Binding a chalcone isomerase domain-containing protein from Endozoicomonas

This site poses a problem of mixed chemistry: aromatic and aliphatic side chains lie near charged ones, so a binder must cover greasy surface without leaving charges buried and unpaired. The target is a chalcone isomerase domain-containing protein from Endozoicomonas, and the binder is a helical miniprotein of 63 residues.

Target sequence: MKKLFVVVFGMALWQSAHALSMKGMEVPEAVKVSDGTVLQLQGAAVRSWYLVVDGYIGALYLENPTSDVSRILSDESYQRMTFTILFSKMSARRIANAFYDAIQINTSEEEQKELEEGIGQFMGMIDGTMKKGDSGTFEYIPGIGARVNIAGEEKGIIPGKKVFNAILKVWIGETPPNKQFKEGVLGLTAKG

Starting binder sequence: MKKLTPEEVKEMKEQFVKDAKTMGLEAAFKLYIGKLNATGNTEDEKGEILVQMVFDYLESEEQ

In silico complex, binder last:
């Protein structure tokens, strides 16, 4: 009887994937893409402006975990970057304009010329109004391109890894929101 | 305390951008957080006005 009880208890200790709690929002430690592939949370961070305005939670998910930016940019596996709004609301156009500016300062002139059409497509996908709890999700689909979902609405796919990398550099490029935020989404920040 | 009207909010945001350019952004935020705290607006409403001020300032610097 004691042996059976111990076996049942041991089976009930299956790993439960936990979500982090950040600013009252759940951040999953793993996500599943449409073909069932599991991506692991590489890291998450809160972007705040001037220590007084909470902007959003950024979360990076990788099929192949690494904090090495060059490996992330060259990797052709599934990758997902998510931002989740912490402020009450803002026009998506104003958010898109901030994205455009961030892409431009993180890319070379050659990249900008090459990717002009793809970046224009990305800008056109960000519309409406985003409010607290709404997310933007950018997912690289291997061999296909960047899938964009804004506030639960599928916006389409922009072909190629290079356009996905240009978007991702907003957060992990040479000019991130701040160093601490970049390190957080790369999983380089100590927990706590 | 009284909630700001939409016109008072508009005027405050316009003045914030001017003040941020003359006194510096950090000082302007401290000043306007104080002004908002003296209103009857809720914490959520004050937060919304502050994020609008951030975007208003960022856009004013694009010109």

On the target, strands supply Trp49, Val52, Val53, Lys89 and Met90, loops supply Tyr50, Leu51, Phe87 and Ser88, and helical structure supplies Arg94, Ile95 and Asp101. All structures and outcomes here are computed, with nothing measured in a laboratory. Each step makes one or two swaps in the binder and is compared with the parent sequence, meaning the best design up to that point.

1. What happens on changing leucine 50 to tyrosine? Prediction: The swap is expected to be harmless, with no real gain. In the binder's third helix, Leu50 only grazes target Val53, whereas the tyrosine rests against it. The closer contact brings no evident advantage, and the parent sequence stays.

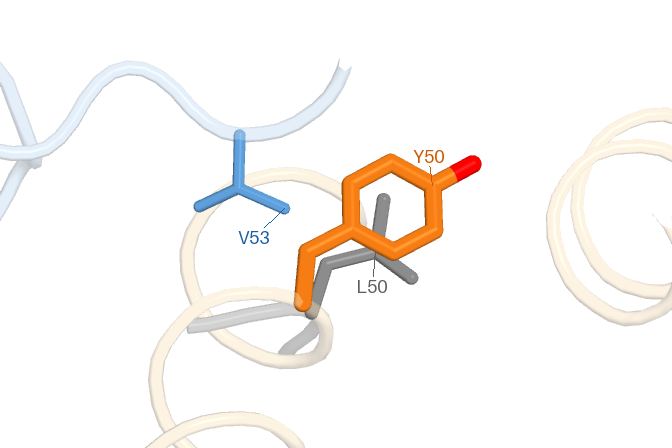
Leucine 50 to tyrosine beside target Val53, with the old side chain in gray, the new one in orange and the target in blue. Throughout, dashed lines are the polar contacts of just the one model drawn; the text goes by what most predictions agree on, which may be fewer bonds.

2. What follows from changing isoleucine 33 to glutamate? Prediction: Computed binding goes down sharply. Ile33, in the binder's second helix, lies against target Val52, and the variant has no reliable placement on the target. A carboxylate probably pays heavily for shedding water beside a nonpolar side chain. Isoleucine stays.

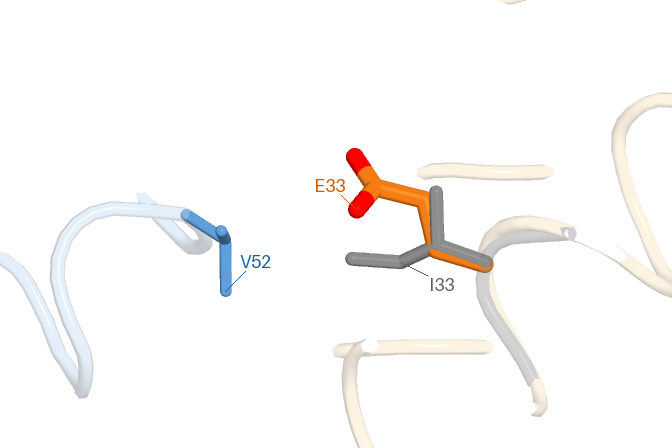
Isoleucine 33 to glutamate, laid onto the parent's pose, with target Val52.

3. How does the binder respond to changing valine 54 to tryptophan? Prediction: It is expected to bind worse. Binder Val54, in the third helix, nestles among target Trp49, Tyr50 and Val53. The variant cannot be positioned with confidence, but a plausible reading is that an indole is too large for this space. The swap is dropped.

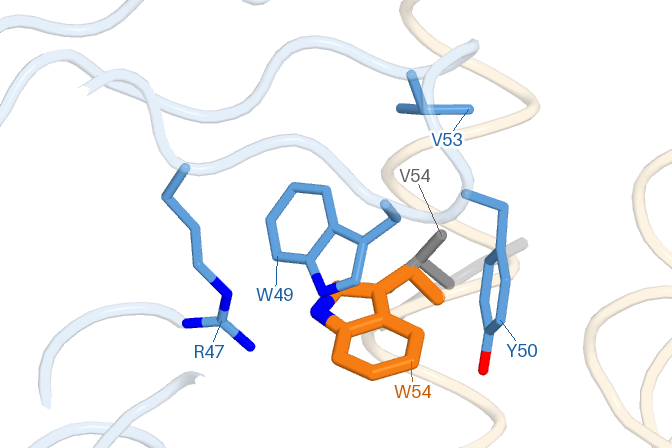
Valine 54 to tryptophan, with target Arg47, Trp49, Tyr50 and Val53.

4. What comes of changing phenylalanine 55 to isoleucine and glutamate 62 to tyrosine? Prediction: The pair is expected to hurt badly. From the third helix, binder Phe55 touches target Trp49, Met90, Arg94 and Ile95, while binder Glu62, in a loop, sits near the like charge of target Asp101. No dependable bound structure emerges. Losing the broad ring at position 55 may outweigh any relief of repulsion, though the swaps are not tested separately. Neither is kept.

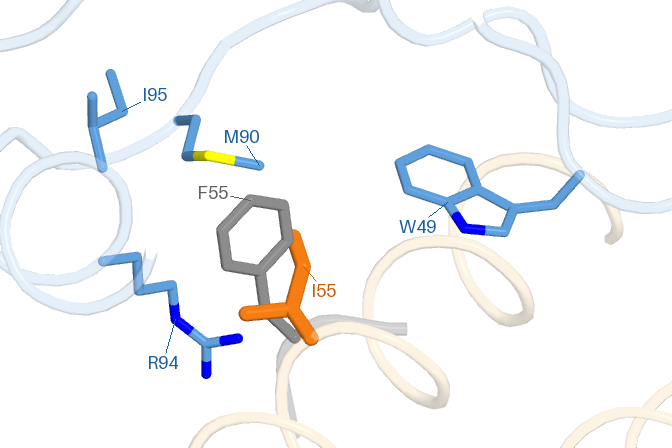
Phenylalanine 55 to isoleucine, with target Trp49, Met90, Arg94 and Ile95.

5. What about leucine 25 to phenylalanine together with aspartate 56 to tyrosine? Prediction: Computed binding falls steeply. In the parent, Leu25 of the second helix meets target Tyr50, and Asp56 of the third forms a salt bridge with target Arg94. The variant's placement is uncertain. Tyrosine cannot replace the negative charge, but the added bulk at position 25 could also be responsible. Both swaps are dropped.

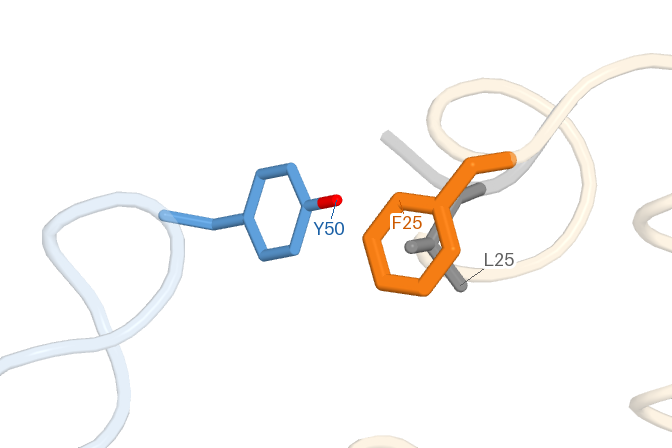
Leucine 25 to phenylalanine, with target Tyr50.

6. What is the effect of changing phenylalanine 55 to tryptophan? Prediction: This is expected to weaken binding greatly. The parent's phenyl ring fits among target Trp49, Met90, Arg94 and Ile95, while the tryptophan variant settles into no trustworthy arrangement. Being aromatic is apparently not enough, and the larger ring may not fit. Phenylalanine stays.

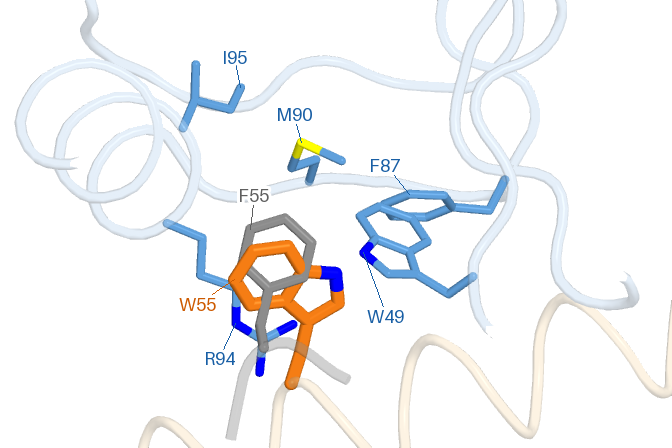
Phenylalanine 55 to tryptophan, with target Trp49, Phe87, Met90, Arg94 and Ile95.

7. And what of phenylalanine 55 to methionine? Prediction: The variant is expected to bind far worse. Its pose is too uncertain to show whether methionine reaches any of the ring's former partners. Methionine is nonpolar but slender and flexible, which suggests that the patch around target Trp49 and Met90 needs a particular shape as well as a greasy surface. The parent sequence stands.

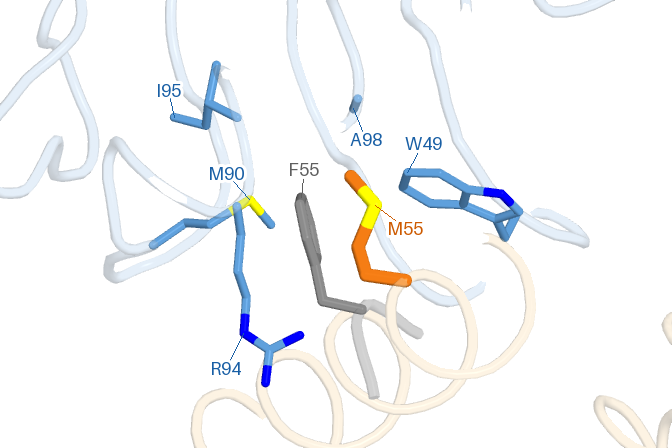
Phenylalanine 55 to methionine, with target Trp49, Met90, Arg94, Ile95 and Ala98.

8. What results from changing phenylalanine 29 to leucine and glutamate 62 to lysine? Prediction: Computed binding goes up. In the second helix, binder position 29 trades contact with target Tyr50 for contact with Val53. Binder Lys62 lies against target Asp101 and forms a salt bridge where two negative charges were neighbors. Turning repulsion into attraction is an appealing explanation, although the leucine may contribute too. Both swaps enter the parent sequence.

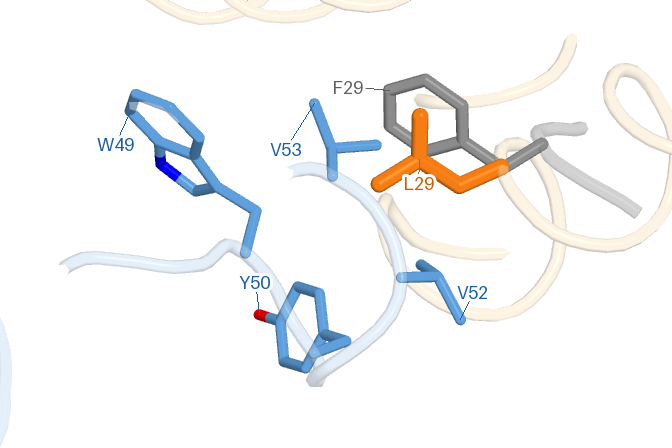
Phenylalanine 29 to leucine, with target Trp49, Tyr50, Val52 and Val53.

9. How do isoleucine 33 to leucine and leucine 50 to serine fare together? Prediction: They are expected to help. Binder position 33 shifts from target Val52 to Tyr50 and Val53, and binder Ser50 touches Val53, as the leucine does in the current parent. Binder Glu48 also regains the salt bridge to target Lys89 seen in the starting design. The helices may sit more comfortably, but neither swap can be credited alone. Both are carried forward.

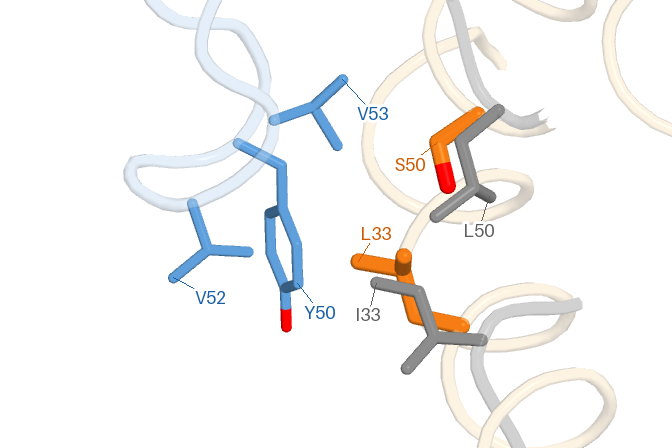
Isoleucine 33 to leucine and leucine 50 to serine, with target Tyr50, Val52 and Val53.

10. What happens with lysine 30 to valine plus valine 51 to tryptophan? Prediction: The combination is expected to be very harmful. In the parent, Lys30 of the second helix leans on target Tyr50, and Val51 of the third meets target Phe87. The variant has no reliable docked position. Crowding by tryptophan is a reasonable suspicion, though losing the long lysine chain may also matter. Neither swap is retained.

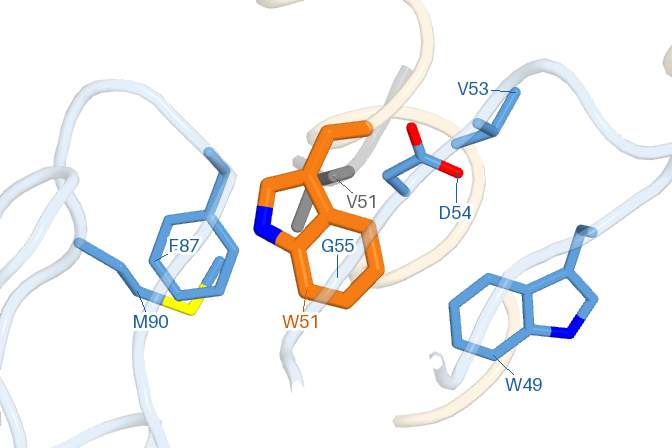
Valine 51 to tryptophan, with target Trp49, Val53, Asp54, Gly55, Phe87 and Met90.

11. What does changing leucine 25 to proline do? Prediction: It strengthens computed binding. Binder Leu25 by now only brushes target Trp49, whereas Pro25 rests on target Tyr50. Binder Glu26 gains contact with target Leu51, and binder Leu29 and Lys30 reach target Val52. In exchange, Leu29 leaves target Trp49, and binder Lys30 and Leu33 leave Tyr50. Proline often suits the start of a helix and sits well against aromatic rings, so it may reseat this segment. It joins the parent sequence.

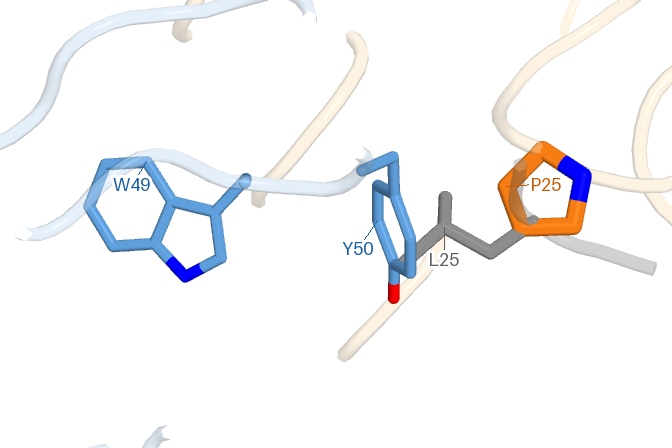
Leucine 25 to proline, with target Trp49 and Tyr50.

12. What follows from changing valine 9 to lysine? Prediction: Computed binding is essentially unchanged. The position is in the binder's first helix, and neither side chain makes lasting contact with the target, which probably explains the indifference. Valine stays.

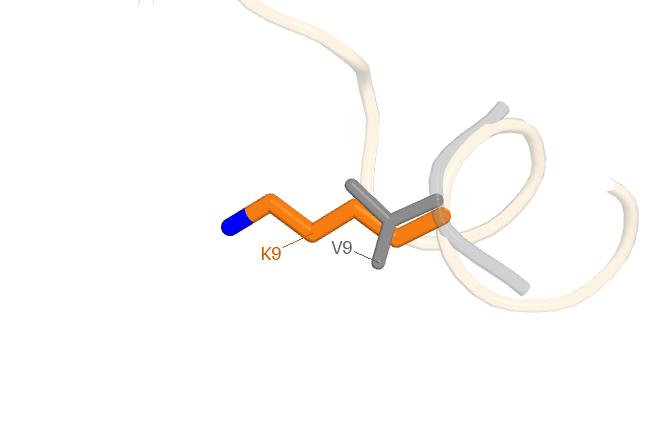
Valine 9 to lysine, with no target residue near enough to be drawn.

13. What comes of leucine 29 to phenylalanine with phenylalanine 55 to tyrosine? Prediction: The design is expected to bind worse. Binder Phe29 keeps target Tyr50 and Val53 but loses Val52, and binder Leu58 parts from target Trp49. Binder Tyr55 retains all of phenylalanine's partners, though its hydroxyl could be costly to bury. Either swap might be responsible, and both are dropped.

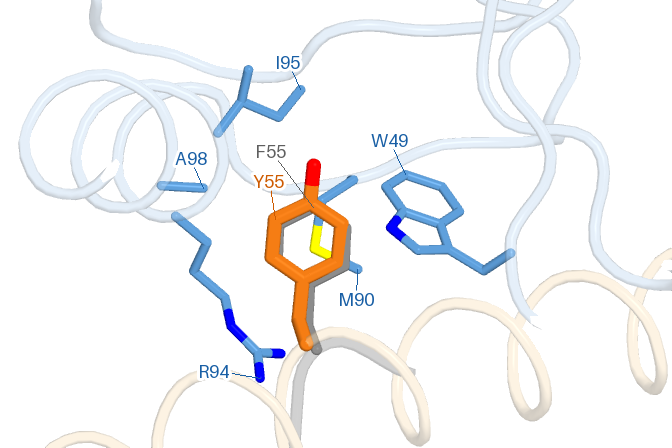
Phenylalanine 55 to tyrosine, with target Trp49, Met90, Arg94, Ile95 and Ala98.

14. How does the design respond to glutamate 26 to tyrosine and glutamate 59 to tryptophan? Prediction: Computed binding goes far down. In the parent, Glu26 of the second helix lies along target Tyr50 and Leu51, and Glu59 of the third pairs with target Arg94. The variant cannot be placed dependably. Removing that salt bridge is a likely cause, but either new ring might also crowd the interface. The parent sequence is unchanged.

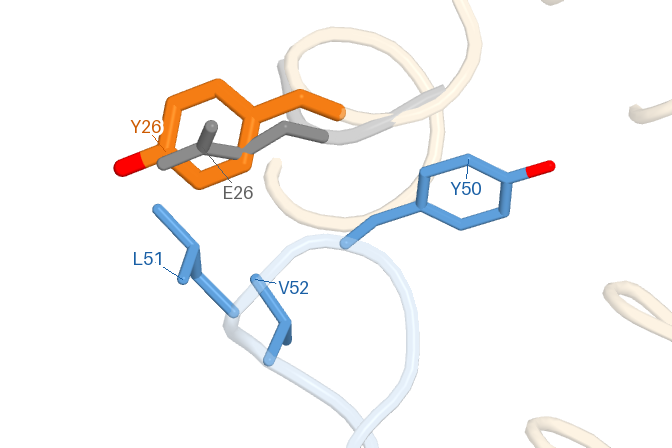
Glutamate 26 to tyrosine, with target Tyr50, Leu51 and Val52.

15. What about glutamate 26 to threonine along with valine 51 to threonine? Prediction: The pair is expected to be harmless. Binder Thr26 still touches target Tyr50 and adds a hydrogen bond to its backbone, but loses target Leu51. Binder Thr51 keeps target Phe87 while giving up Val53 and Met90. Gains and losses may cancel, or each may be small. Neither swap is adopted.

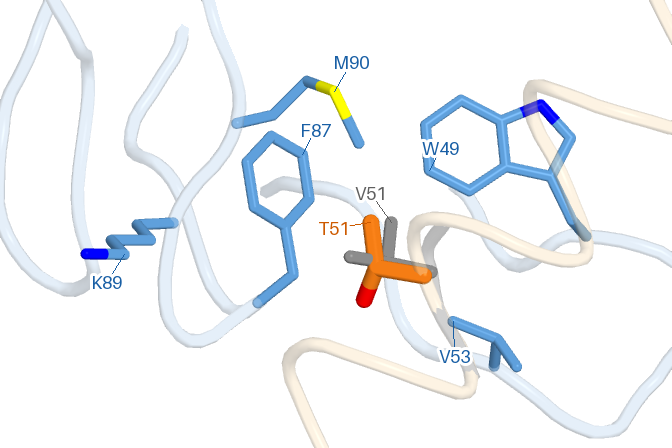
Valine 51 to threonine, with target Trp49, Val53, Phe87, Lys89 and Met90.

16. What is the effect of proline 25 to isoleucine with aspartate 44 to asparagine? Prediction: Together they are expected to hurt. Binder Ile25 still meets target Tyr50, but binder Glu26 loses target Leu51 and binder Tyr57 loses Tyr50. In the third helix, binder Asp44 has a backbone hydrogen bond with target Ser88, which Asn44 scarcely reaches. Either swap could loosen the fit, and neither is kept.

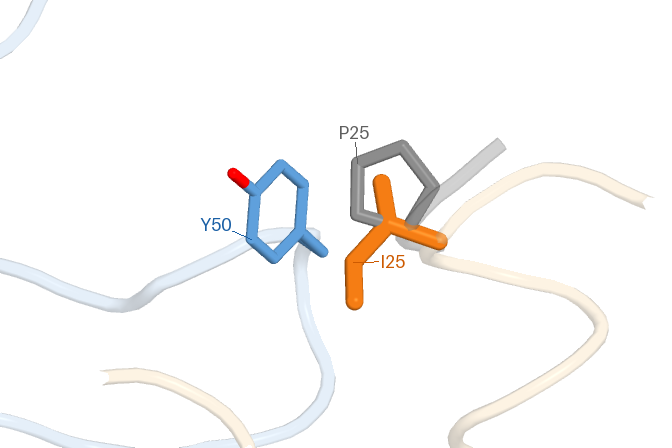
Proline 25 to isoleucine, with target Tyr50.

17. What happens on changing glutamate 59 to serine? Prediction: Computed binding drops sharply. Binder Glu59 forms a salt bridge with target Arg94, while the short, neutral serine makes only glancing contact. Because this swap stands alone, it points to the charge pair as important, and that may also account for step 14. Glutamate stays.

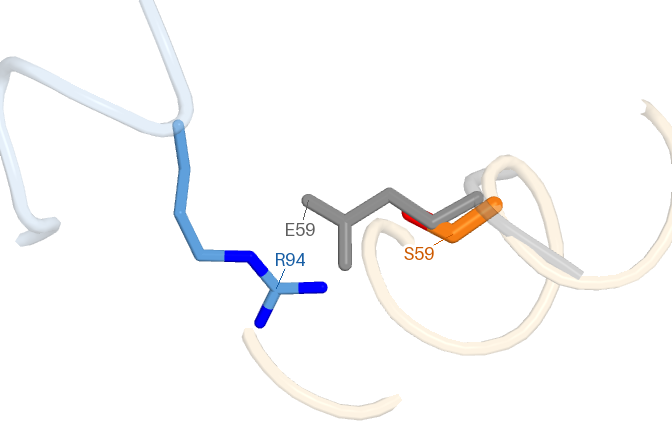
Glutamate 59 to serine, with target Arg94.

18. What results from glutamate 26 to glutamine and leucine 58 to glutamine? Prediction: The variant is expected to bind better. Binder Gln26 keeps the contacts with target Tyr50 and Leu51, now without a charge. In the third helix, binder position 58 exchanges nonpolar contact with target Trp49 for a hydrogen bond to Tyr50, while binder Leu33 loses target Val52. The new bond, the neutral side chain at position 26, or both may explain the gain. Both swaps are kept.

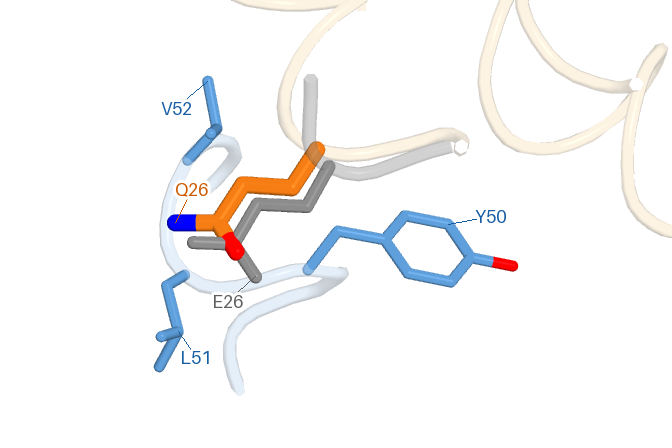
Glutamate 26 to glutamine, with target Tyr50, Leu51 and Val52.

The best design of the series comes from step 18 and differs from the start by Pro25, Gln26, Leu29, Leu33, Ser50, Gln58 and Lys62. It is predicted to bind far better than the starting design, and its interface is modelled with confidence.

Final binder sequence: MKKLTPEEVKEMKEQFVKDAKTMGPQAALKLYLGKLNATGNTEDEKGEISVQMVFDYQESEKQ

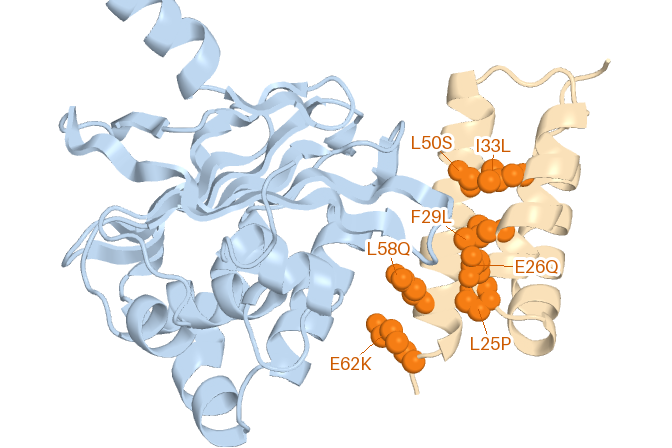
The whole final complex, with the target in pale blue, the binder in pale orange and the side chains that differ from the start as orange spheres.

For this target, the predictions favor a closely fitted nonpolar center on the binder's third helix. Phe55 lies against target Trp49, Met90, Arg94 and Ile95, and every variant that replaces it fares worse. Beside it, compact side chains suit binder position 54, against target Trp49 and Val53, and position 51, against target Phe87 and Met90. Valine serves at both, and threonine at 51 is tolerated in the pairing tried.

Around that center, the predictions favor complementary charges: binder Glu59 and Asp56 facing target Arg94, and binder Lys62 facing target Asp101. Only Glu59 is supported by a swap made alone. Binder Glu48 adds contact with target Ser88 and Lys89.

Along the target stretch from Tyr50 to Val53, they favor proline at binder position 25 and, on the evidence of paired swaps, leucines at 29 and 33 and glutamines at 26 and 58. Binder Lys30 and Tyr57 complete the cover of this surface. The changes they disfavor are a negative charge at binder position 33, tryptophan at 54 or 55 and probably at 51, giving up the phenyl ring at 55, and removing the carboxylate at 59.